# Substitutions in a minibinder against leucine-responsive regulatory protein

The target is the leucine-responsive regulatory protein from Alteromonadales.

Target sequence: MTNLVLDPTDFAILSLLQTHGRLSNQDLAAKVNLSPSPCSRRVKSLEEAGYINGYATLLNPEQFNLKLTVYIQVRLAKHASDVLNAFELFISEYDEVQECCLITGSEADYQLKVLVKDMEDYKEFLLNKLTTNPHIVGIQSSFVLKKVKSTTAIPMG

Starting minibinder sequence: GLTVQEKVDILRADTDEFAATEGTPEQVQIARDLADMVEDNFVEADGDKVPVSLVDGTLTFTLDLN

Predicted starting complex, target first:
Amino acid sequence: MTNLVLDPTDFAILSLLQTHGRLSNQDLAAKVNLSPSPCSRRVKSLEEAGYINGYATLLNPEQFNLKLTVYIQVRLAKHASDVLNAFELFISEYDEVQECCLITGSEADYQLKVLVKDMEDYKEFLLNKLTTNPHIVGIQSSFVLKKVKSTTAIPMG
Amino acid sequence: GLTVQEKVDILRADTDEFAATEGTPEQVQIARDLADMVEDNFVEADGDKVPVSLVDGTLTFTLDLN
């Protein structure tokens, strides 16, 4: 990686792109007071330097009746690396699981974020998918009653 | 400890109180759906292995698989 030193224009570009994913290069350039060519070069430099990790479309889950978010803490019987790796591969197969994190400071080993349509789909995921892993010795589910804040934006100062 | 049915009964009572005070219809329905799911699928389980509660606005379901 080259040593890229970010200036105020680079920070403005990143700030705009992280919340306006369909912003054209022409519109971005206008907003940061550049002509299109130097704006494009700056964006490419930020991508190559690793400041931009990718682009994705955010969908509205309500439109697909995906109305129940559940945080599930999972405790495994063993903490040997092969058991952890097998669990992580196992979890990677389920589209319902949006996040899976190895955590510390609790009795749980992993925390999952799960998105399903309703309680029946949660039950089906729990009983017919998640708990089929023989190394799981316990789970605790916390049901999201209100999403107060959810953002992909990071705090850059 | 309490049986699963006793815990479900407590959850339903707590959910009724939540509905009467600060719960939105959508929030209340999630808690009632959980109570129904636990009653329908876990009532014969050991109550110590199937904690369920609505306490201070936090709705949880725990399953100890030993």

All structures, and all judgments of stronger, weaker or unchanged binding, are computed rather than measured.

## The pairing strand

The first candidate makes L59D and L63W in the binder's second strand. Binder Leu59 packs against target Phe143 and binder Leu63 against target Ile139, each also forming a backbone hydrogen bond with its partner. For this pair, predicted binding is lower, and the starting design remains the template for further changes.

Both hydrogen bonds persist, and binder Trp63 additionally reaches target Leu126, Leu127 and Thr131, but binder Asp59 loses the packing on target Phe143. A charge beside that aromatic ring may cost more than tryptophan adds, although the two effects are not separated.

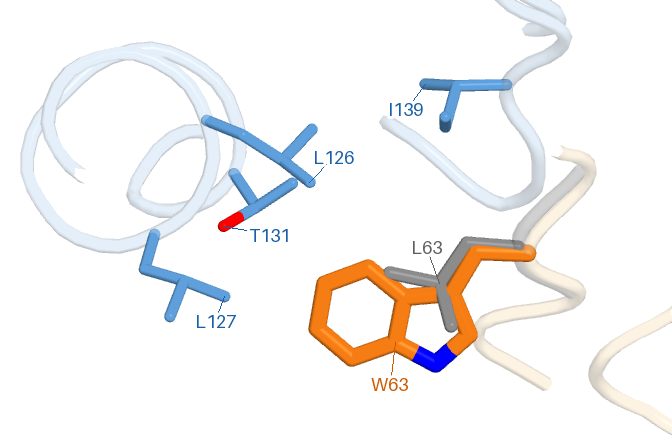
L63W, with the old side chain in gray, the new one in orange, and target Leu126, Leu127, Thr131 and Ile139 in blue. Throughout, dashed lines are the polar contacts of just the one model drawn; the text follows the consensus of the predictions, so the two can differ.

The next candidate makes L63M alone, again replacing the leucine that rests on target Ile139. Engineered into the template, it is predicted to tighten binding and is carried forward.

Binder Met63 keeps the packing and hydrogen bond with target Ile139 and extends to target Leu126. Elsewhere, binder Phe18 meets target Leu145, and binder Asn66 meets target Val137. The longer, flexible side chain probably fills this hydrophobic patch more fully than leucine does.

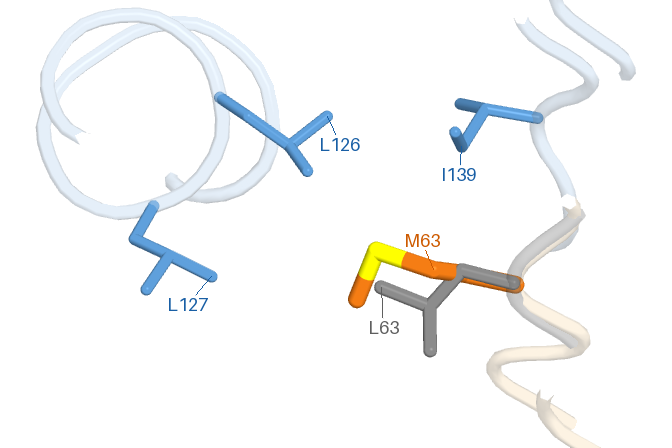
L63M with target Leu126, Leu127 and Ile139.

## The second helix and the periphery

E44D shortens an acidic side chain in a binder loop, and V52P places proline in the first strand. Neither original residue has a lasting contact with the target. The computed verdict on binding is favorable, and both substitutions join the template.

The new residues also make no consistent contact, but binder Leu59 gains packing with target Leu145, and binder Leu65 with target Ile136. A subtle adjustment of the fold is possible, though the contacts give no direct explanation.

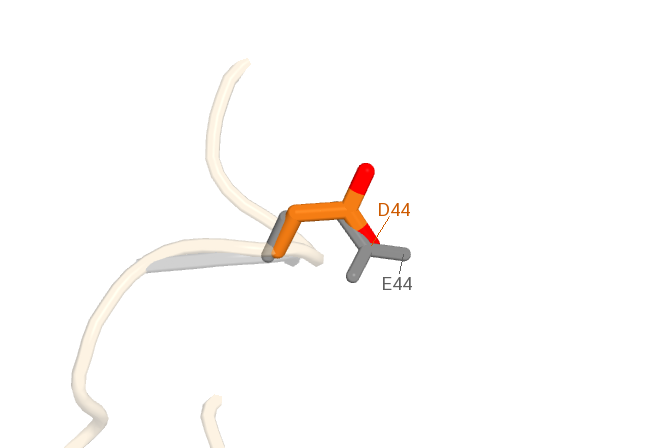
E44D, with no target residue near enough to be drawn.

I30L changes a residue of the binder's second helix that lies against target Leu68 and Leu145. It comes with P51G, at a first-strand position without regular target contact. The variant looks like a better binder than the template in the prediction, and it becomes the new template.

Binder Leu30 keeps target Leu68 and trades Leu145 for Met119. Binder Thr62 now packs against target Gln140, while binder Phe18 eases away from target Leu145. Leucine generally suits a helix better than isoleucine, and glycine may relieve strain beside binder Pro52, so either could contribute.

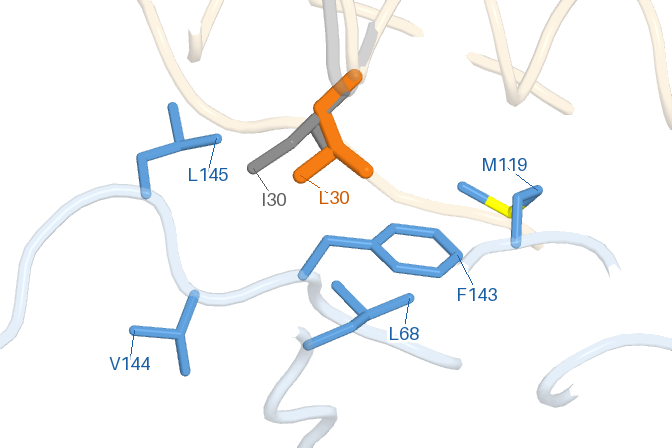
I30L with target Leu68, Met119, Phe143, Val144 and Leu145.

M37I replaces a helix methionine that sits among target Met119, Tyr122 and Lys123, while N66Q lengthens the binder's terminal residue, which only grazes target Val137. Together they are expected to worsen binding greatly, and the template is kept.

No reliable bound arrangement emerges, so new contacts cannot be assigned. Isoleucine is shorter and branches near the backbone, and it may fail to span the surface that methionine covers, although a role for N66Q is not excluded.

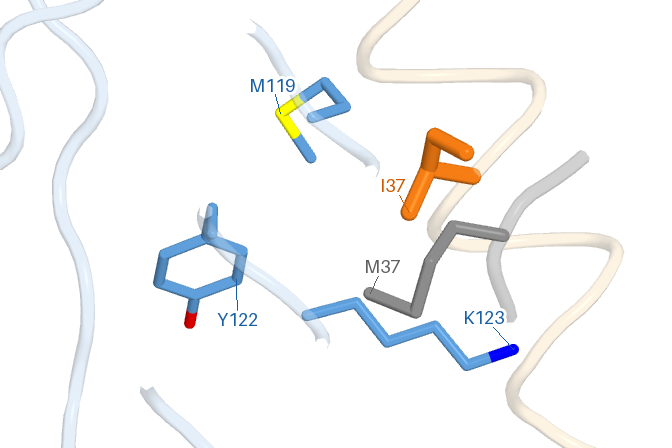
M37I with target Met119, Tyr122 and Lys123.

## The central strand and its adjoining loop

Binder Phe61 packs against target Tyr122, Leu126 and Phe143 and shares a backbone hydrogen bond with target Ser141. When the binder is modified through F61L, its predicted affinity holds about steady, and the template retains phenylalanine.

Binder Leu61 preserves all of these interactions except that with target Leu126, and binder Phe42 loses touch with target Leu127. A smaller hydrophobic side chain appears sufficient here, which suggests that the aromatic ring is dispensable.

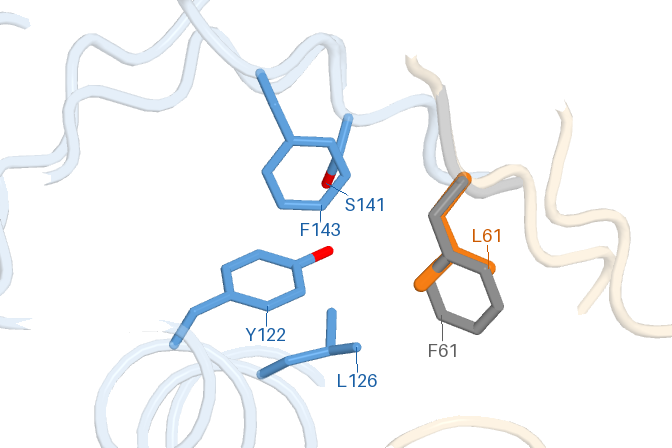
F61L with target Tyr122, Leu126, Ser141 and Phe143.

D33N removes the charge from a helix residue lying against target Met119, and G57I adds a branched side chain to a loop glycine that just brushes target Leu145. For this combination, computed binding is far lower, and neither substitution is kept.

The candidate cannot be placed on the target with confidence. Glycine permits backbone angles that isoleucine strongly disfavors, so the turn into the binder's second strand may be distorted. The lost charge could also matter.

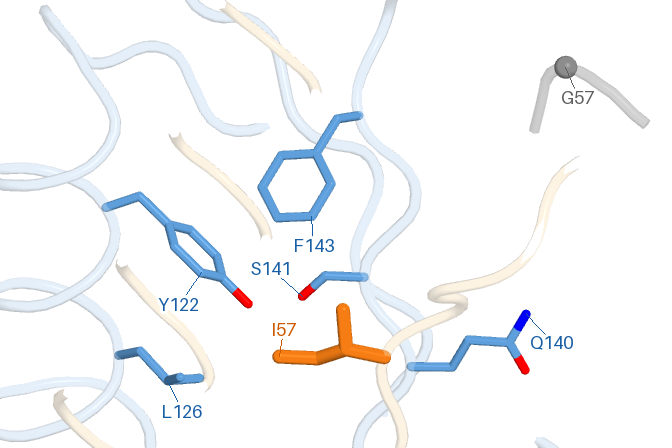
G57I overlaid on the template's pose, with target Tyr122, Leu126, Gln140, Ser141 and Phe143.

L59M and M63A alter the binder strand residues that pack against target Phe143 and Leu126, respectively, and bond to the backbone of target Phe143 and Ile139. Introduced into the template, they loosen predicted binding sharply and are set aside.

The bound structure is too uncertain to interpret. Alanine plausibly leaves a gap where methionine reached target Leu126, and methionine at binder position 59 may fit less snugly than leucine.

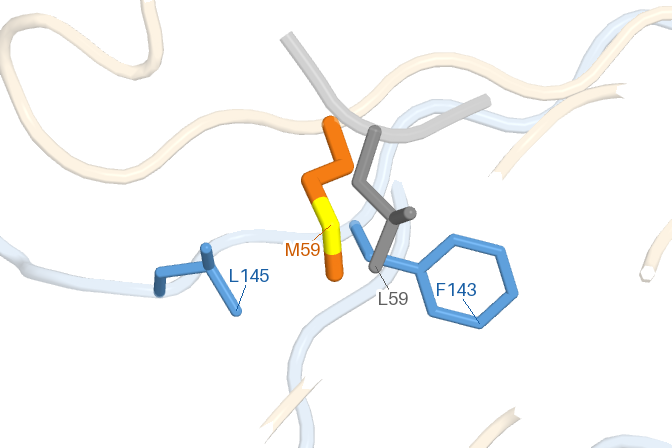
L59M with target Phe143 and Leu145.

D40N neutralizes a helix residue with no sustained target contact, and G57A adds a methyl group to the glycine at the edge of target Leu145. Here the predicted verdict is strongly unfavorable, so the template stands.

No dependable binding mode is found. Both candidates that replace binder Gly57 fare badly, consistent with a turn that needs glycine. Each also removes a binder aspartate, however, so the cause stays open.

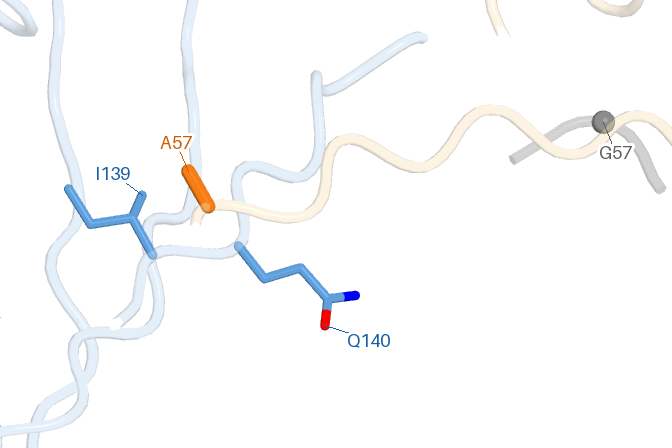
G57A overlaid on the template's pose, with target Ile139 and Gln140.

## The surface around target Met119 and Phe143

L34K puts lysine in place of a helix leucine that touches target Met119 and Phe143. Alongside it, M63F puts an aromatic ring at the strand position facing target Leu126. The modelled variant looks like a much worse binder than the template and is not adopted.

Its placement on the target is unresolved. Burying a charge between nonpolar side chains is a likely penalty, though the rigid ring at binder position 63 may add to it.

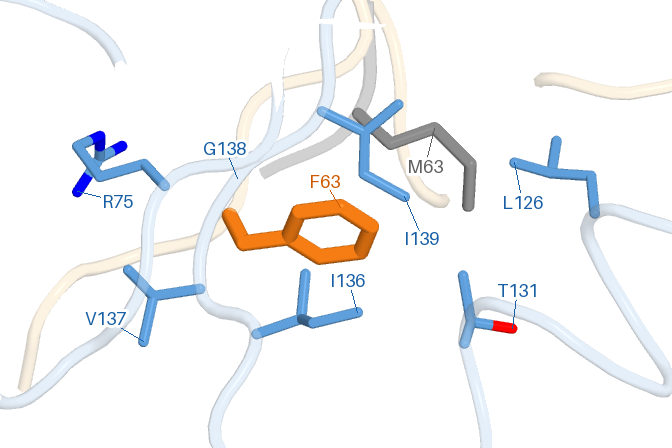
M63F overlaid on the template's pose, with nearby target residues including Leu126, Thr131, Ile136 and Ile139.

Consider L34E alone, which replaces the same leucine between target Met119 and Phe143. It is predicted to worsen binding severely, and the template keeps leucine.

Again there is no trustworthy complex, but here the loss traces to binder position 34 alone. Glutamate would have to shed water without a compensating charged partner, which suggests that this site needs a nonpolar side chain.

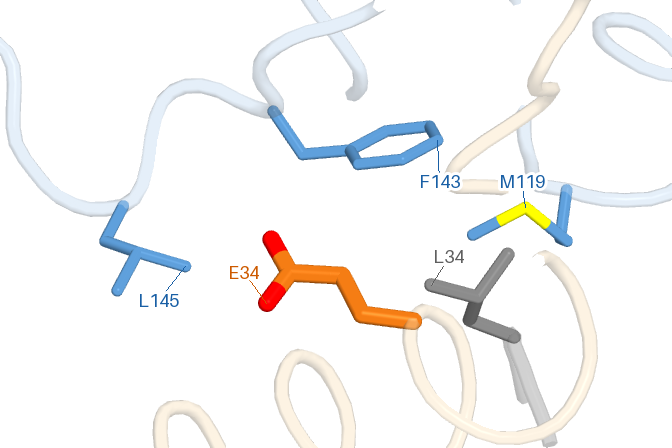
L34E overlaid on the template's pose, with target Met119, Phe143 and Leu145.

Binder Leu59 engages target Phe143 through both its side chain and its backbone. With the binder modified through L59V, computed affinity falls steeply, and the substitution is dropped.

Binder Val59 retains both interactions, while binder Leu30 shifts from target Met119 to Phe143. The shorter valine may force the neighboring helix to repack, but these modest contact changes do not fully explain so large a loss.

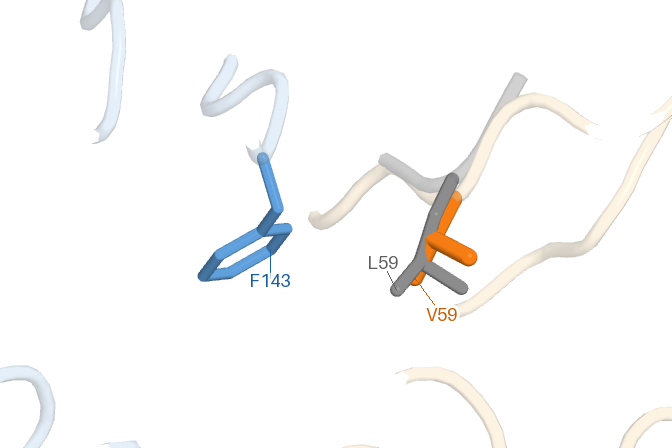
L59V with target Phe143.

L30W enlarges the helix residue that contacts target Leu68 and Met119, and M63I introduces a branched side chain opposite target Leu126. For these substitutions, predicted binding is much lower, leaving the template unchanged.

Binder Trp30 touches target Lys67 and Leu68 but no longer Met119. Binder Ile63 keeps the packing with target Leu126 and the backbone bond to target Ile139. The contacts suggest that tryptophan is too bulky for the space leucine occupies, although its effect is not isolated.

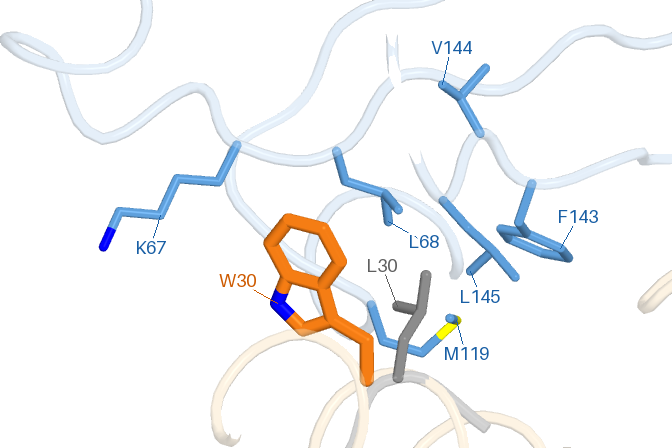
L30W with target Lys67, Leu68, Met119, Phe143, Val144 and Leu145.

## The two faces of the pairing strand

T60M and T62N replace the binder threonines that lie against target Ser142 and Gln140, respectively. Built into the template, they are predicted to leave binding about the same, and the threonines stay.

Both new residues contact target Gln140. Binder Gln27 gains a hydrogen bond to the backbone of target Leu145, while binder Phe42 loses target Leu127. Side chains alternate direction along a strand, so these positions probably face away from the hydrophobic core, which would explain their tolerance.

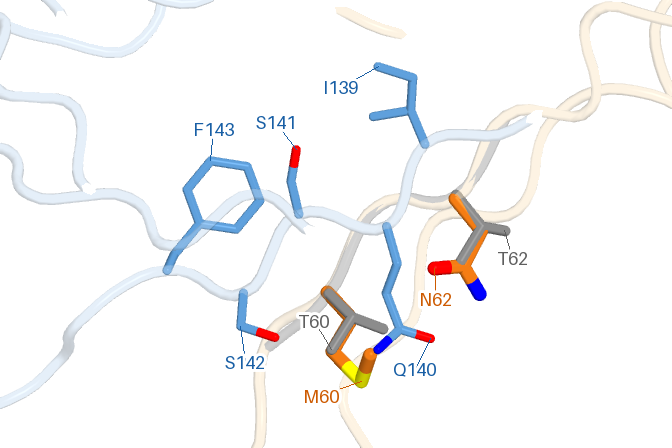
T60M and T62N with target Ile139, Gln140, Ser141, Ser142 and Phe143.

F42W enlarges the binder loop residue resting on target Leu127, and F61H places a polar ring at the position that contacts target Tyr122, Leu126 and Phe143. The computed verdict on the pair is highly unfavorable, and neither is retained.

No clear docking arrangement results. Since leucine is tolerated at binder position 61, histidine's polarity is a likelier problem than its smaller size. Crowding by the tryptophan is also possible.

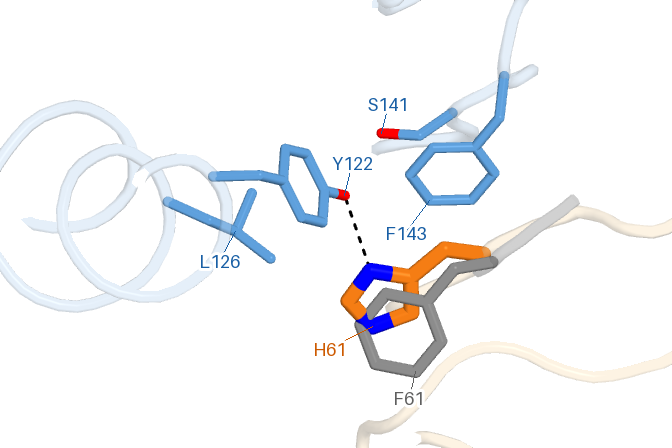
F61H with target Tyr122, Leu126, Ser141 and Phe143.

## The helical face and its adjoining loop

L34D introduces a short acidic side chain where leucine meets target Met119 and Phe143, and F42Y adds a hydroxyl to the ring beside target Leu127. In the prediction, this variant looks like a far weaker binder than the template, which is kept.

Its contacts cannot be read reliably. The result matches those for lysine and glutamate at binder position 34, so a buried charge could explain it without any harm from tyrosine.

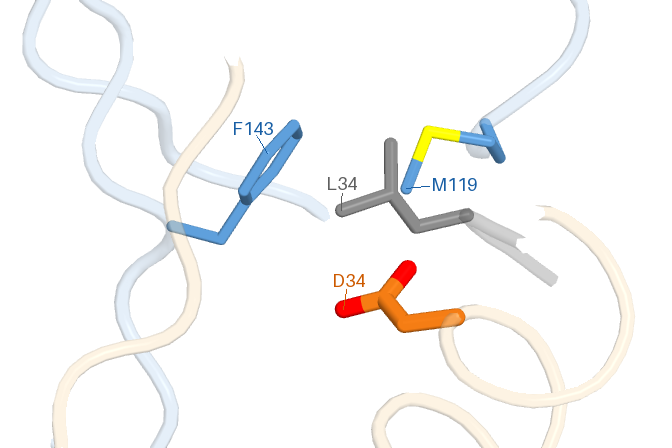
L34D with target Met119 and Phe143.

Consider L30T with F42G, which shrink the binder leucine on target Leu68 and Met119 and the binder phenylalanine on target Leu127. The pair is expected to weaken binding greatly and is not carried forward.

The binder finds no well-defined position on the target. Both substitutions remove hydrophobic surface. Threonine also suits a helix less well and glycine may loosen the loop, so the binder's own fold could suffer too.

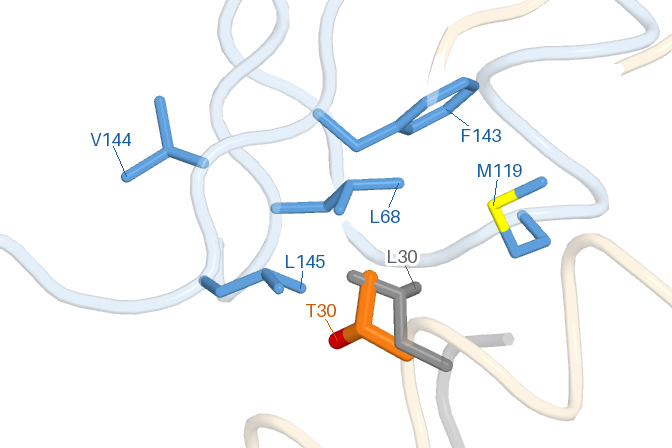
L30T with target Leu68, Met119, Phe143, Val144 and Leu145.

F18M changes a first-helix residue in marginal contact with target Leu145, and D33K reverses the charge of the aspartate against target Met119. With these modifications, predicted affinity drops sharply, and the template is retained.

The modelled complex is too uncertain to show why. Binder Phe18 may support the binder's own core, or the negative charge of binder Asp33 may matter, as the candidate containing D33N also hints.

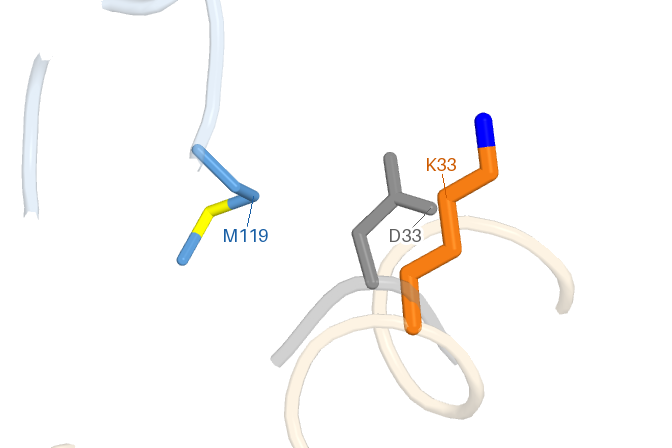
D33K with target Met119.

## The whole interface

The best design carries I30L, E44D, P51G, V52P and L63M. It is predicted to bind far better than the starting design, and its interface is modelled with confidence.

Final sequence: GLTVQEKVDILRADTDEFAATEGTPEQVQLARDLADMVEDNFVDADGDKVGPSLVDGTLTFTMDLN

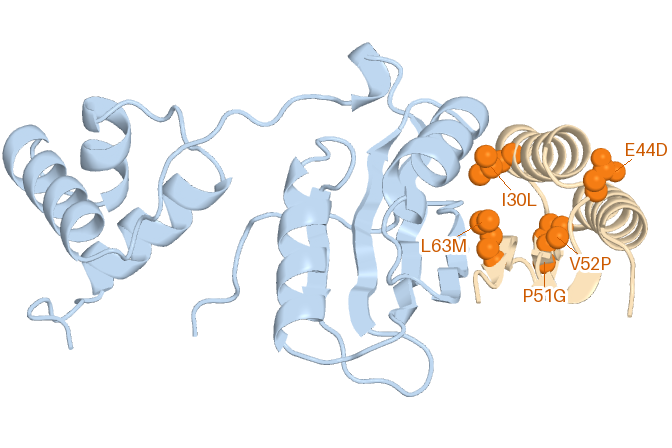
The final complex, with the target in pale blue, the binder in pale orange, and side chains that differ from the start as orange spheres.

The predictions favor a binder that pairs with the target's strand and covers the adjacent hydrophobic surface. Binder positions 59, 61, 63 and 65 form backbone hydrogen bonds with target Phe143, Ser141, Ile139 and Val137, respectively, and all carry nonpolar side chains. On the binder, leucine is strongly preferred to valine at 59, phenylalanine or leucine serves at 61, and methionine improves on leucine at 63. Positions 60 and 62 appear more permissive.

On the binder's second helix, the favored residues are Leu30, Leu34 and Met37, which surround target Met119 and also reach target Leu68, Phe143, Tyr122 and Lys123. Among these, only binder Leu34 is supported by a single substitution.

Above all, the predictions argue against charge at binder position 34 and against shortening binder Leu59. Less certainly, because the evidence comes from paired substitutions, they favor keeping binder Phe18, Asp33, Asp40, Phe42 and Gly57, and avoiding a polar ring at 61, isoleucine at 37, and very bulky or small polar side chains at 30.